# Stepwise mutation of a minibinder against TusB

The target is the sulfurtransferase complex subunit TusB from Kushneria.

Target sequence: MNTLHLVNRSPFATRILDELAAAVCEGDHVLLIEDGVYAACGTALSDFPKGIKLWALEEDCVSRGIVPSEFPKRVDMAGFVDLTARAHRCVSWF

Starting binder sequence: SDEEKAKRFAKETLEKLREKLEEDGFDVEEIINKLLSVPYAKSKSNSKVVAESKDGKHDLLIFFNPDGIIIQFFRRGPDGKLRRGERERFRQ

The predicted pose of the binder on its target:
Amino acid sequence: MNTLHLVNRSPFATRILDELAAAVCEGDHVLLIEDGVYAACGTALSDFPKGIKLWALEEDCVSRGIVPSEFPKRVDMAGFVDLTARAHRCVSWF
Amino acid sequence: SDEEKAKRFAKETLEKLREKLEEDGFDVEEIINKLLSVPYAKSKSNSKVVAESKDGKHDLLIFFNPDGIIIQFFRRGPDGKLRRGERERFRQ
């Protein structure tokens, strides 16, 4: 894993996905937390670059009523810590 | 250098938080040593440190660069599950 991008802003209230798409490189991971998990709704991610692994924090999905799906896959808080530990570097989009 | 500036500010911030961190069971000297040894990312990305308290009840994530430091705290509950705590930001 090269870079882990941490995103806490909703794509329905911001242009975060456009900004993120311009910054990601093949092999990067994205972890959606807080309001960023709204990117899992509808078709928000359909045009997102390929070769990027997307994750959503389960607790934030559950608290917002977002129904589980295969995409993005979910991680818990231990998974948040583990993804951070495994990355070579991080970018916080807070 | 940007690396020296970023690491110095992060270390100074951890020193200011020493009592709080030690109260939660972290070895602050160990965290500072990790911070000084991590590979430095040259761009707008962050260097990162992951640490666990001595009793295993607390975790933290540190993200830092020349502009500042972000610390995300975690606490492990009685059920063994890690819970998200406060997130603090310090700008240089």
């Amino acid at each position: 894993m090269n870079t882990l991008h941490l995103v806490n802003r909703s794509p329905f209230a911001t242009r975060i996905l456009d900004e993120l798409a311009a910054a990601v490189c093949e092999g990067d991971h994205v972890l959606l937390i807080e309001d960023g998990v709204y990117a899992a709704c509808g078709t928000a991610l359909s045009d997102f670059p390929k070769g990027i692994k997307l994750w959503a924090l389960e607790e934030d999905c559950v608290s917002r009523g977002i129904v589980p799906s295969e995409f993005p896959k979910r991680v818990d808080m231990a998974g948040f810590v583990d993804l951070t530990a495994r990355a070579h570097r991080c970018v916080s989009w807070f | 250098s940007d690396e020296e500036k970023a690491k110095r500010f992060a270390k100074e911030t951890l020193e200011k938080l020493r009592e709080k961190l030690e109260e939660d069971g972290f070895d602050v000297e160990e965290i500072i040593n990790k911070l000084l040894s991590v590979p430095y990312a040259k761009s707008k990305s962050n260097s990162k440190v992951v640490a666990e308290s001595k009793d295993g009840k607390h975790d933290l994530l540190i993200f830092f660069n020349p502009d500042g430091i972000i610390i995300q705290f975690f606490r492990r509950g009685p059920d063994g599950k890690l819970r998200r705590g406060e997130r603090e930001r310090f700008r240089q």

All structures and changes in binding described here come from computation rather than measurement.

## Step 1: E to Y at position 88

The variant carries E to Y at position 88 of the binder; predicted affinity roughly matches that of the starting design, which remains the baseline. Neither side chain makes steady contact with the target from this site on strand 4, which probably explains the tolerance.

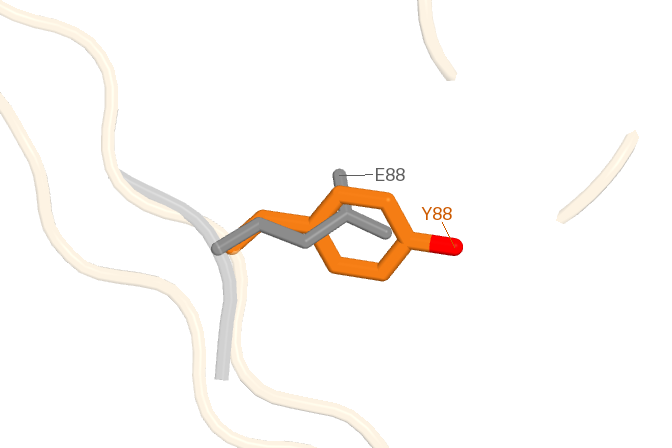
E to Y at position 88, with the old side chain gray and the new one orange; target residues, blue in other close-ups, are too distant to be drawn. In every panel, a dashed line is a polar contact in that particular model; a bond that most other predictions lack is treated as absent in the text.

## Step 2: K to E at position 48, F to P at 74, R to M at 84

Predicted affinity after these three mutations is sharply reduced, and they are discarded. In the baseline, binder K48 hydrogen-bonds to the backbone of target T84, A85 and A87. Binder F74 rests against target M77, F80 and V81, and binder R84 forms salt bridges with target E34 and D60.

The variant cannot be placed reliably, so its contacts are unknown. Each mutation could contribute: glutamate cannot donate lysine's hydrogen bonds, proline disrupts strands, and methionine has no charge.

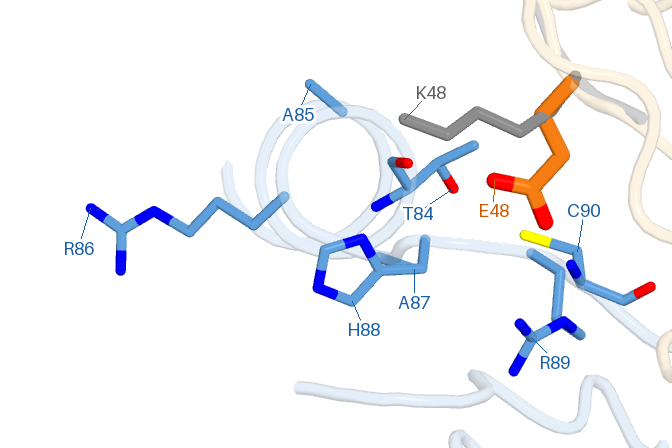
K to E at position 48, overlaid on the baseline pose, with target T84 through C90.

## Step 3: S to A at position 45

S to A at position 45 is predicted to be a neutral change and is not retained. The binder's loop serine only grazes target R89, C90 and V91, whereas alanine settles against R89, apparently for little net gain.

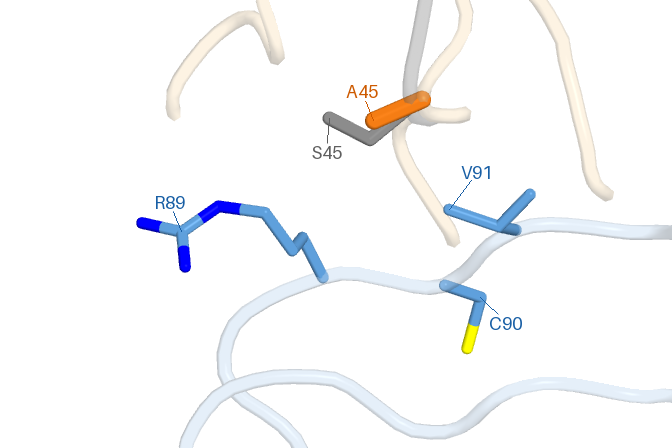
S to A at position 45, with target R89, C90 and V91.

## Step 4: A to P at position 41, F to Y at 63, I to V at 70

This variant has far lower computed affinity than the baseline, which stands. On strand 2, binder F63 contacts target L6, T84 and C90; tyrosine keeps only L6, perhaps because its hydroxyl fits poorly there. On strand 3, shortening binder I70 to valine removes the contact with target F94. Proline at loop position 41 gives up a marginal contact with target R89, and binder R84 loses its salt bridge to target E34. The individual effects cannot be separated.

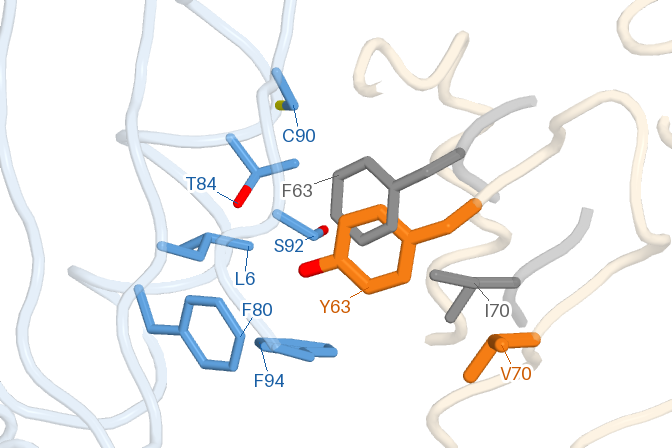
F to Y at position 63 and I to V at 70, with target residues including L6, T84, C90 and F94.

## Step 5: V to L at position 50

Modelled affinity after V to L at position 50 is reduced, so valine stays. From strand 1, binder V50 touches target T84 and A85, but leucine touches only A85. Binder L61 also loses target V81. New contacts, from binder L82 to target V81 and from binder R84 to target E59, do not compensate. The longer side chain may shift how the sheet sits on the target helix.

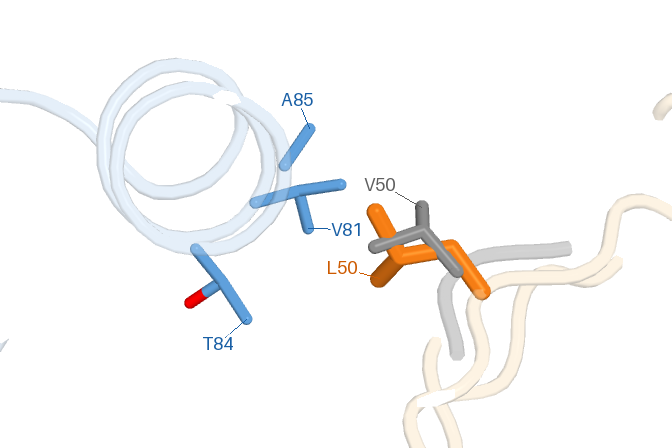
V to L at position 50, with target V81, T84 and A85.

## Step 6: L to H at position 82, R to K at 84, R to Q at 87

These strand 4 mutations are a large predicted setback and are dropped. In the baseline, binder L82 and R84 both lie against target M77, while binder R87 pairs with target E34 and leans on F94. No dependable binding mode emerges for the variant. Plausibly, histidine is too polar for the methionine, lysine bridges several carboxylates less readily than arginine, and glutamine forfeits a salt bridge.

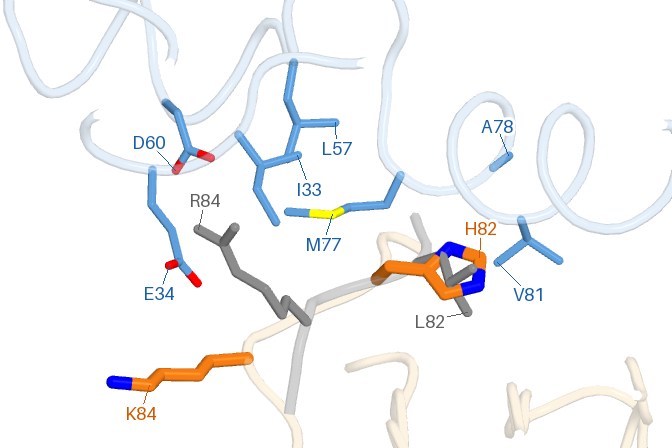
R to K at position 84 and L to H at 82, overlaid on the baseline pose, with target residues including E34, D60 and M77.

## Step 7: N to V at position 46, K to L at 48, F to W at 63

With these mutations on the binder, predicted affinity falls far below the baseline, and none is kept. Binder N46 shares a backbone hydrogen bond with target C90, whereas valine only brushes that strand. Leucine at 48 preserves packing against target T84 and C90 but cannot make lysine's hydrogen bonds. Tryptophan at 63 trades target T84 for F80 and a hydrogen bond to S92.

Elsewhere, binder L61 loses target V81 and binder R87 loses target F94. Missing polar anchors and a bulkier ring may together unseat the sheet.

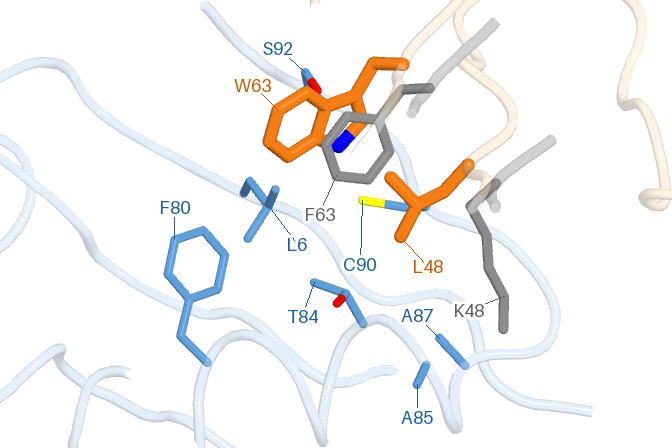
K to L at position 48 and F to W at 63, with target residues including L6, F80, T84, C90 and S92.

## Step 8: D to I at position 59

Predicted affinity after D to I at position 59 is improved, and this variant becomes the baseline. The aspartate on binder strand 2 scarcely reaches target V81, whereas isoleucine packs against it. The likely benefit is a larger nonpolar patch alongside binder L61 and F74, which contact the same valine. Isoleucine also suits a strand better than aspartate does.

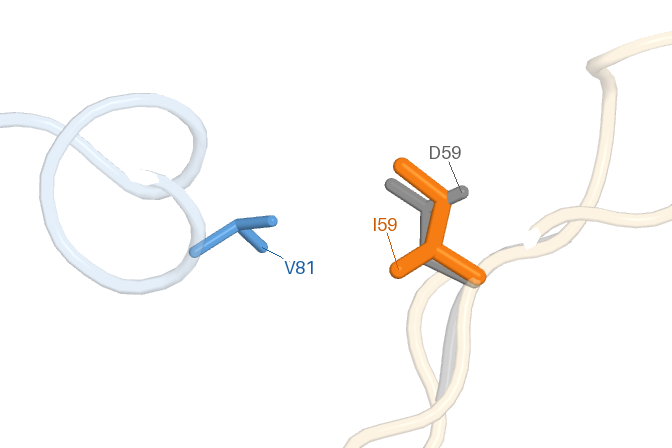
D to I at position 59, with target V81.

## Step 9: V to P at position 50, L to S at 61, R to Q at 89

The combination is a severe computed setback and is rejected. In the baseline, binder V50 and L61 together cover F80, V81, T84 and A85 on the target helix, while binder R89 skims target F94. The variant's placement is uncertain. Proline probably distorts strand 1, and the small, polar serine offers little in place of leucine's hydrophobic surface.

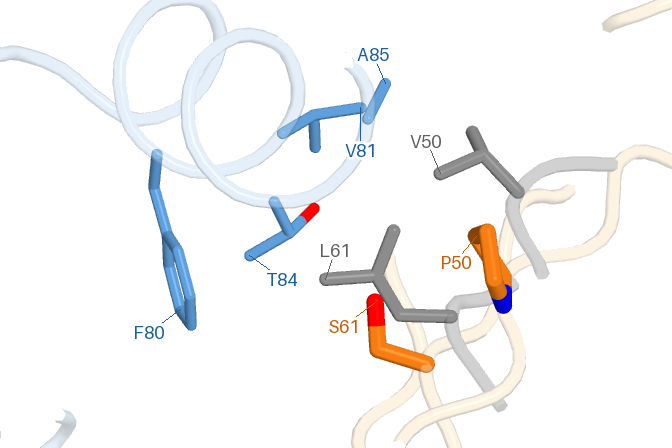
L to S at position 61 and V to P at 50, with target F80, V81, T84 and A85.

## Step 10: T to A at position 13

The variant carries T to A at position 13; expected affinity is about level with the baseline, which is retained. This site lies in binder helix 1, where neither residue engages the target consistently.

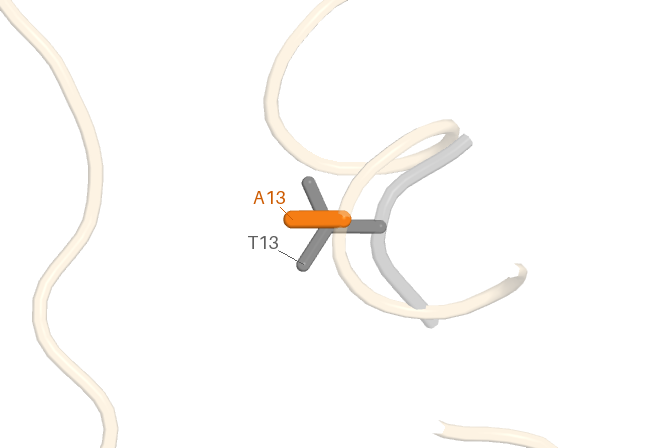
T to A at position 13, with no target residue near enough to draw.

## Step 11: S to D at position 45, I to T at 70, R to M at 84

Computed affinity after these mutations is greatly reduced, and they are set aside. Aspartate at 45 gains packing against target V91 and hydrogen bonds to S92, although binder N46 loses the bond it makes to the S92 backbone in the current baseline. Threonine at 70 still touches target F94.

Methionine at 84 contacts target M77 and F80 but gives up arginine's salt bridges, which in this baseline reach E34, E59 and D60. Leaving that acidic cluster without this partner is a plausible cause, though the step does not isolate it.

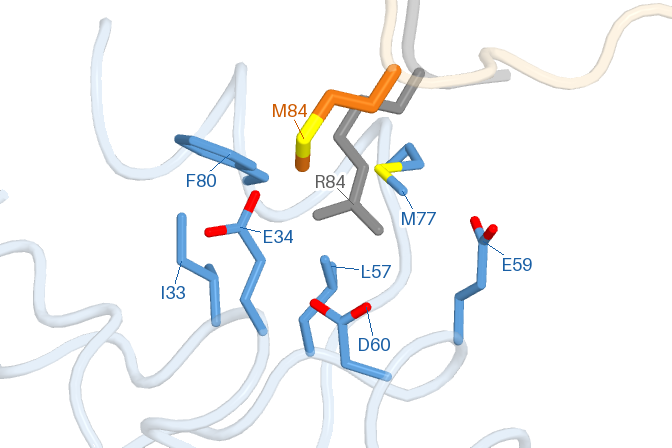
R to M at position 84, with target residues including E34, E59, D60, M77 and F80.

## Step 12: D to L at position 24

D to L at position 24 is neutral in the prediction, and the baseline stays. Neither residue has a lasting target contact from binder helix 1. The contrast with position 59 suggests that replacing aspartate with a hydrophobic residue helps when a nonpolar partner is within reach.

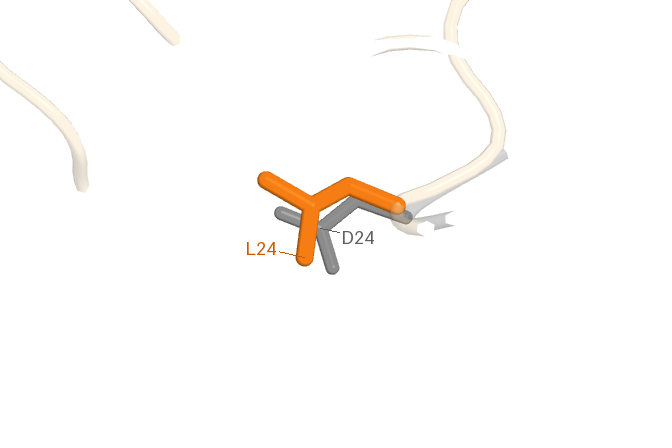
D to L at position 24, with no target residue close enough to show.

## Step 13: R to L at position 84, R to W at 87, R to A at 89

This variant has much lower modelled affinity than the baseline and is not carried forward. It removes three arginines from binder strand 4: R84 and R87, which supply salt bridges to the target's acidic cluster, and R89, which lightly touches target F94. No reliable complex is obtained. As in step 11, hydrophobic side chains seem unable to stand in for charge pairing.

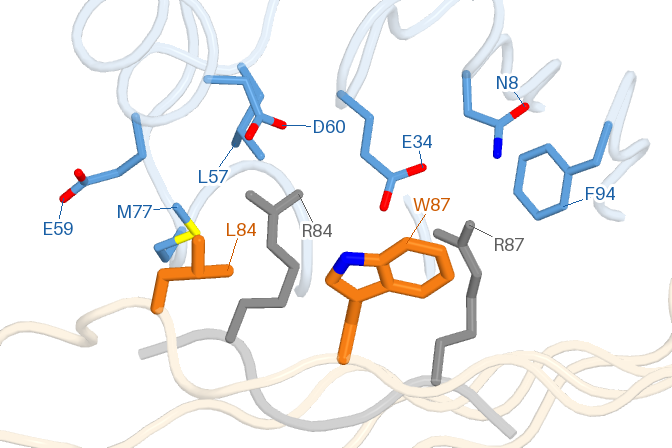
R to L at position 84 and R to W at 87, with target residues including E34, E59, D60 and F94.

## Step 14: S to A at position 45

Predicted affinity after S to A at position 45, now alongside I59, is essentially unchanged, and serine stays. As in step 3, alanine exchanges glancing contacts with target R89, C90 and V91 for firmer packing on R89, without evident benefit.

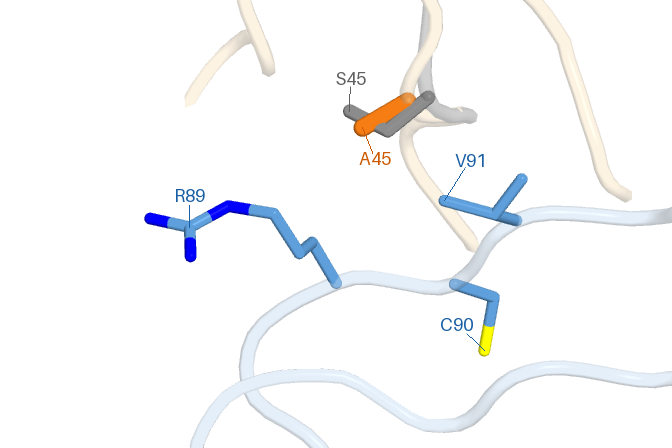
S to A at position 45, beside target R89, C90 and V91.

## Step 15: L to T at position 61, F to M at 74, R to Y at 87

Together these mutations are a major predicted setback, and the baseline holds. Binder L61 and F74 normally share target F80 and V81, and binder R87 spans target E34 and F94. The variant's contacts cannot be assigned with confidence. A shorter threonine and a flexible methionine may cover the helix less well, while tyrosine cannot form the salt bridge.

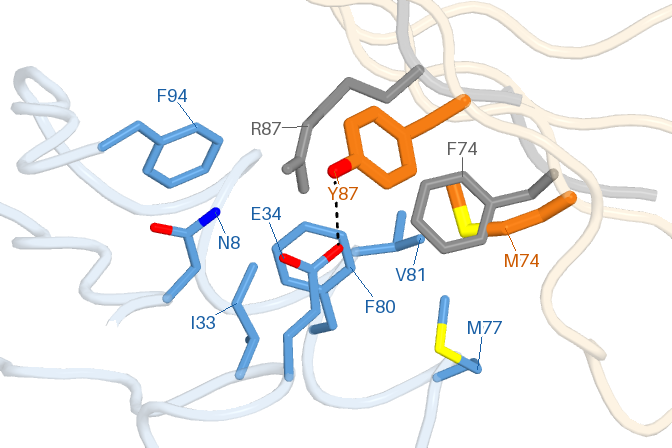
F to M at position 74 and R to Y at 87, with target residues including E34, M77, F80, V81 and F94.

## Step 16: K to E at position 16

With K to E at position 16 of the binder, computed affinity is comparable to the baseline, and lysine is kept. The charge reversal falls in helix 1, with no persistent target contact before or after.

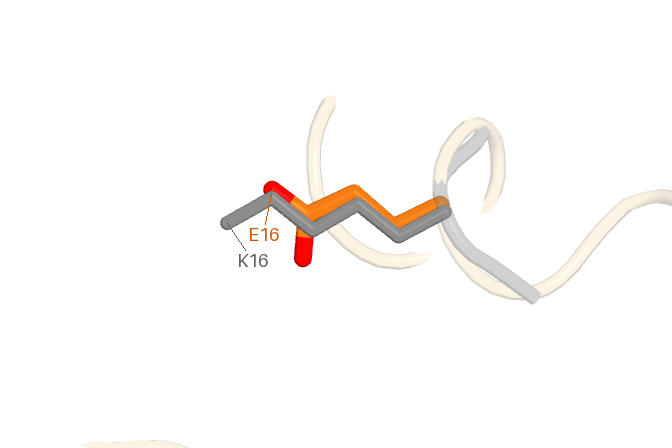
K to E at position 16, with no target residue within drawing distance.

## Step 17: N to E at position 46, G to L at 85, F to I at 90

Predicted affinity after these mutations is improved, and all three enter the baseline. Glutamate at 46 keeps asparagine's backbone hydrogen bond with target C90 and its bonds to the backbone and side chain of target S92. Binder positions 85 and 90 make no steady target contact in either design.

The contacts therefore do not explain the gain. Replacing glycine might stiffen strand 4, but no single mutation can be credited.

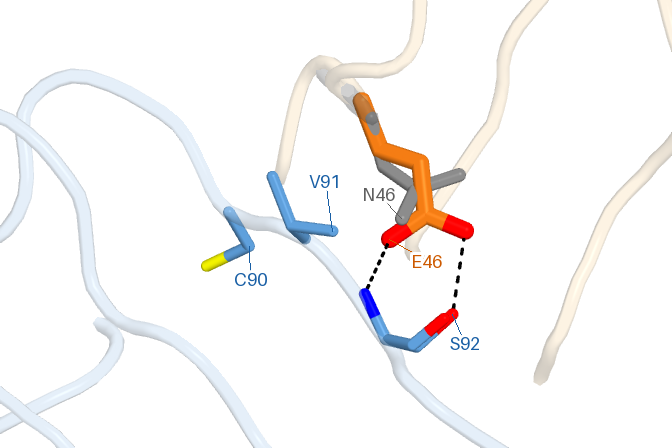
N to E at position 46, with target C90, V91 and S92.

## The resulting design

The best design combines D to I at position 59, N to E at 46, G to L at 85 and F to I at 90. It is predicted to bind better than the starting design, and its interface is modelled with confidence.

Final binder sequence: SDEEKAKRFAKETLEKLREKLEEDGFDVEEIINKLLSVPYAKSKSESKVVAESKDGKHILLIFFNPDGIIIQFFRRGPDGKLRRLERERIRQ

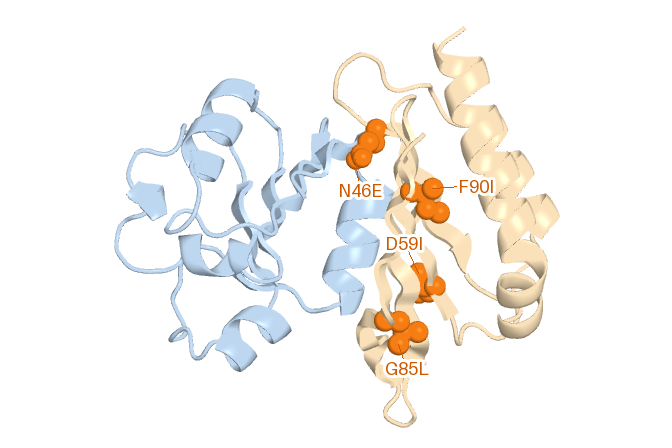
The whole final complex, with the target pale blue, the binder pale orange and side chains that differ from the start as orange spheres.

## What the predictions favor

Over the target helix from M77 to A85, the predictions favor a hydrophobic binder face made of V50, I59, L61, F74 and L82. Isoleucine at 59 is the only gain traced to a single mutation, and valine is preferred to leucine at 50. Binder F63 and I70 extend this face to target L6, C90 and F94.

They also favor polar anchors. Binder position 46, as glutamate or asparagine, hydrogen-bonds with target C90 and S92, and binder K48 donates hydrogen bonds to the backbone at the end of the target helix. Arginines suit the acidic cluster: in the final design, binder R84 pairs with target E59 and D60, and binder R87 with target E34.

The changes to avoid, judging from combined mutations, are removing these basic side chains, placing proline in the contacting strands, making position 61 small and polar, and enlarging F63. The mutations tried in binder helix 1 make little predicted difference.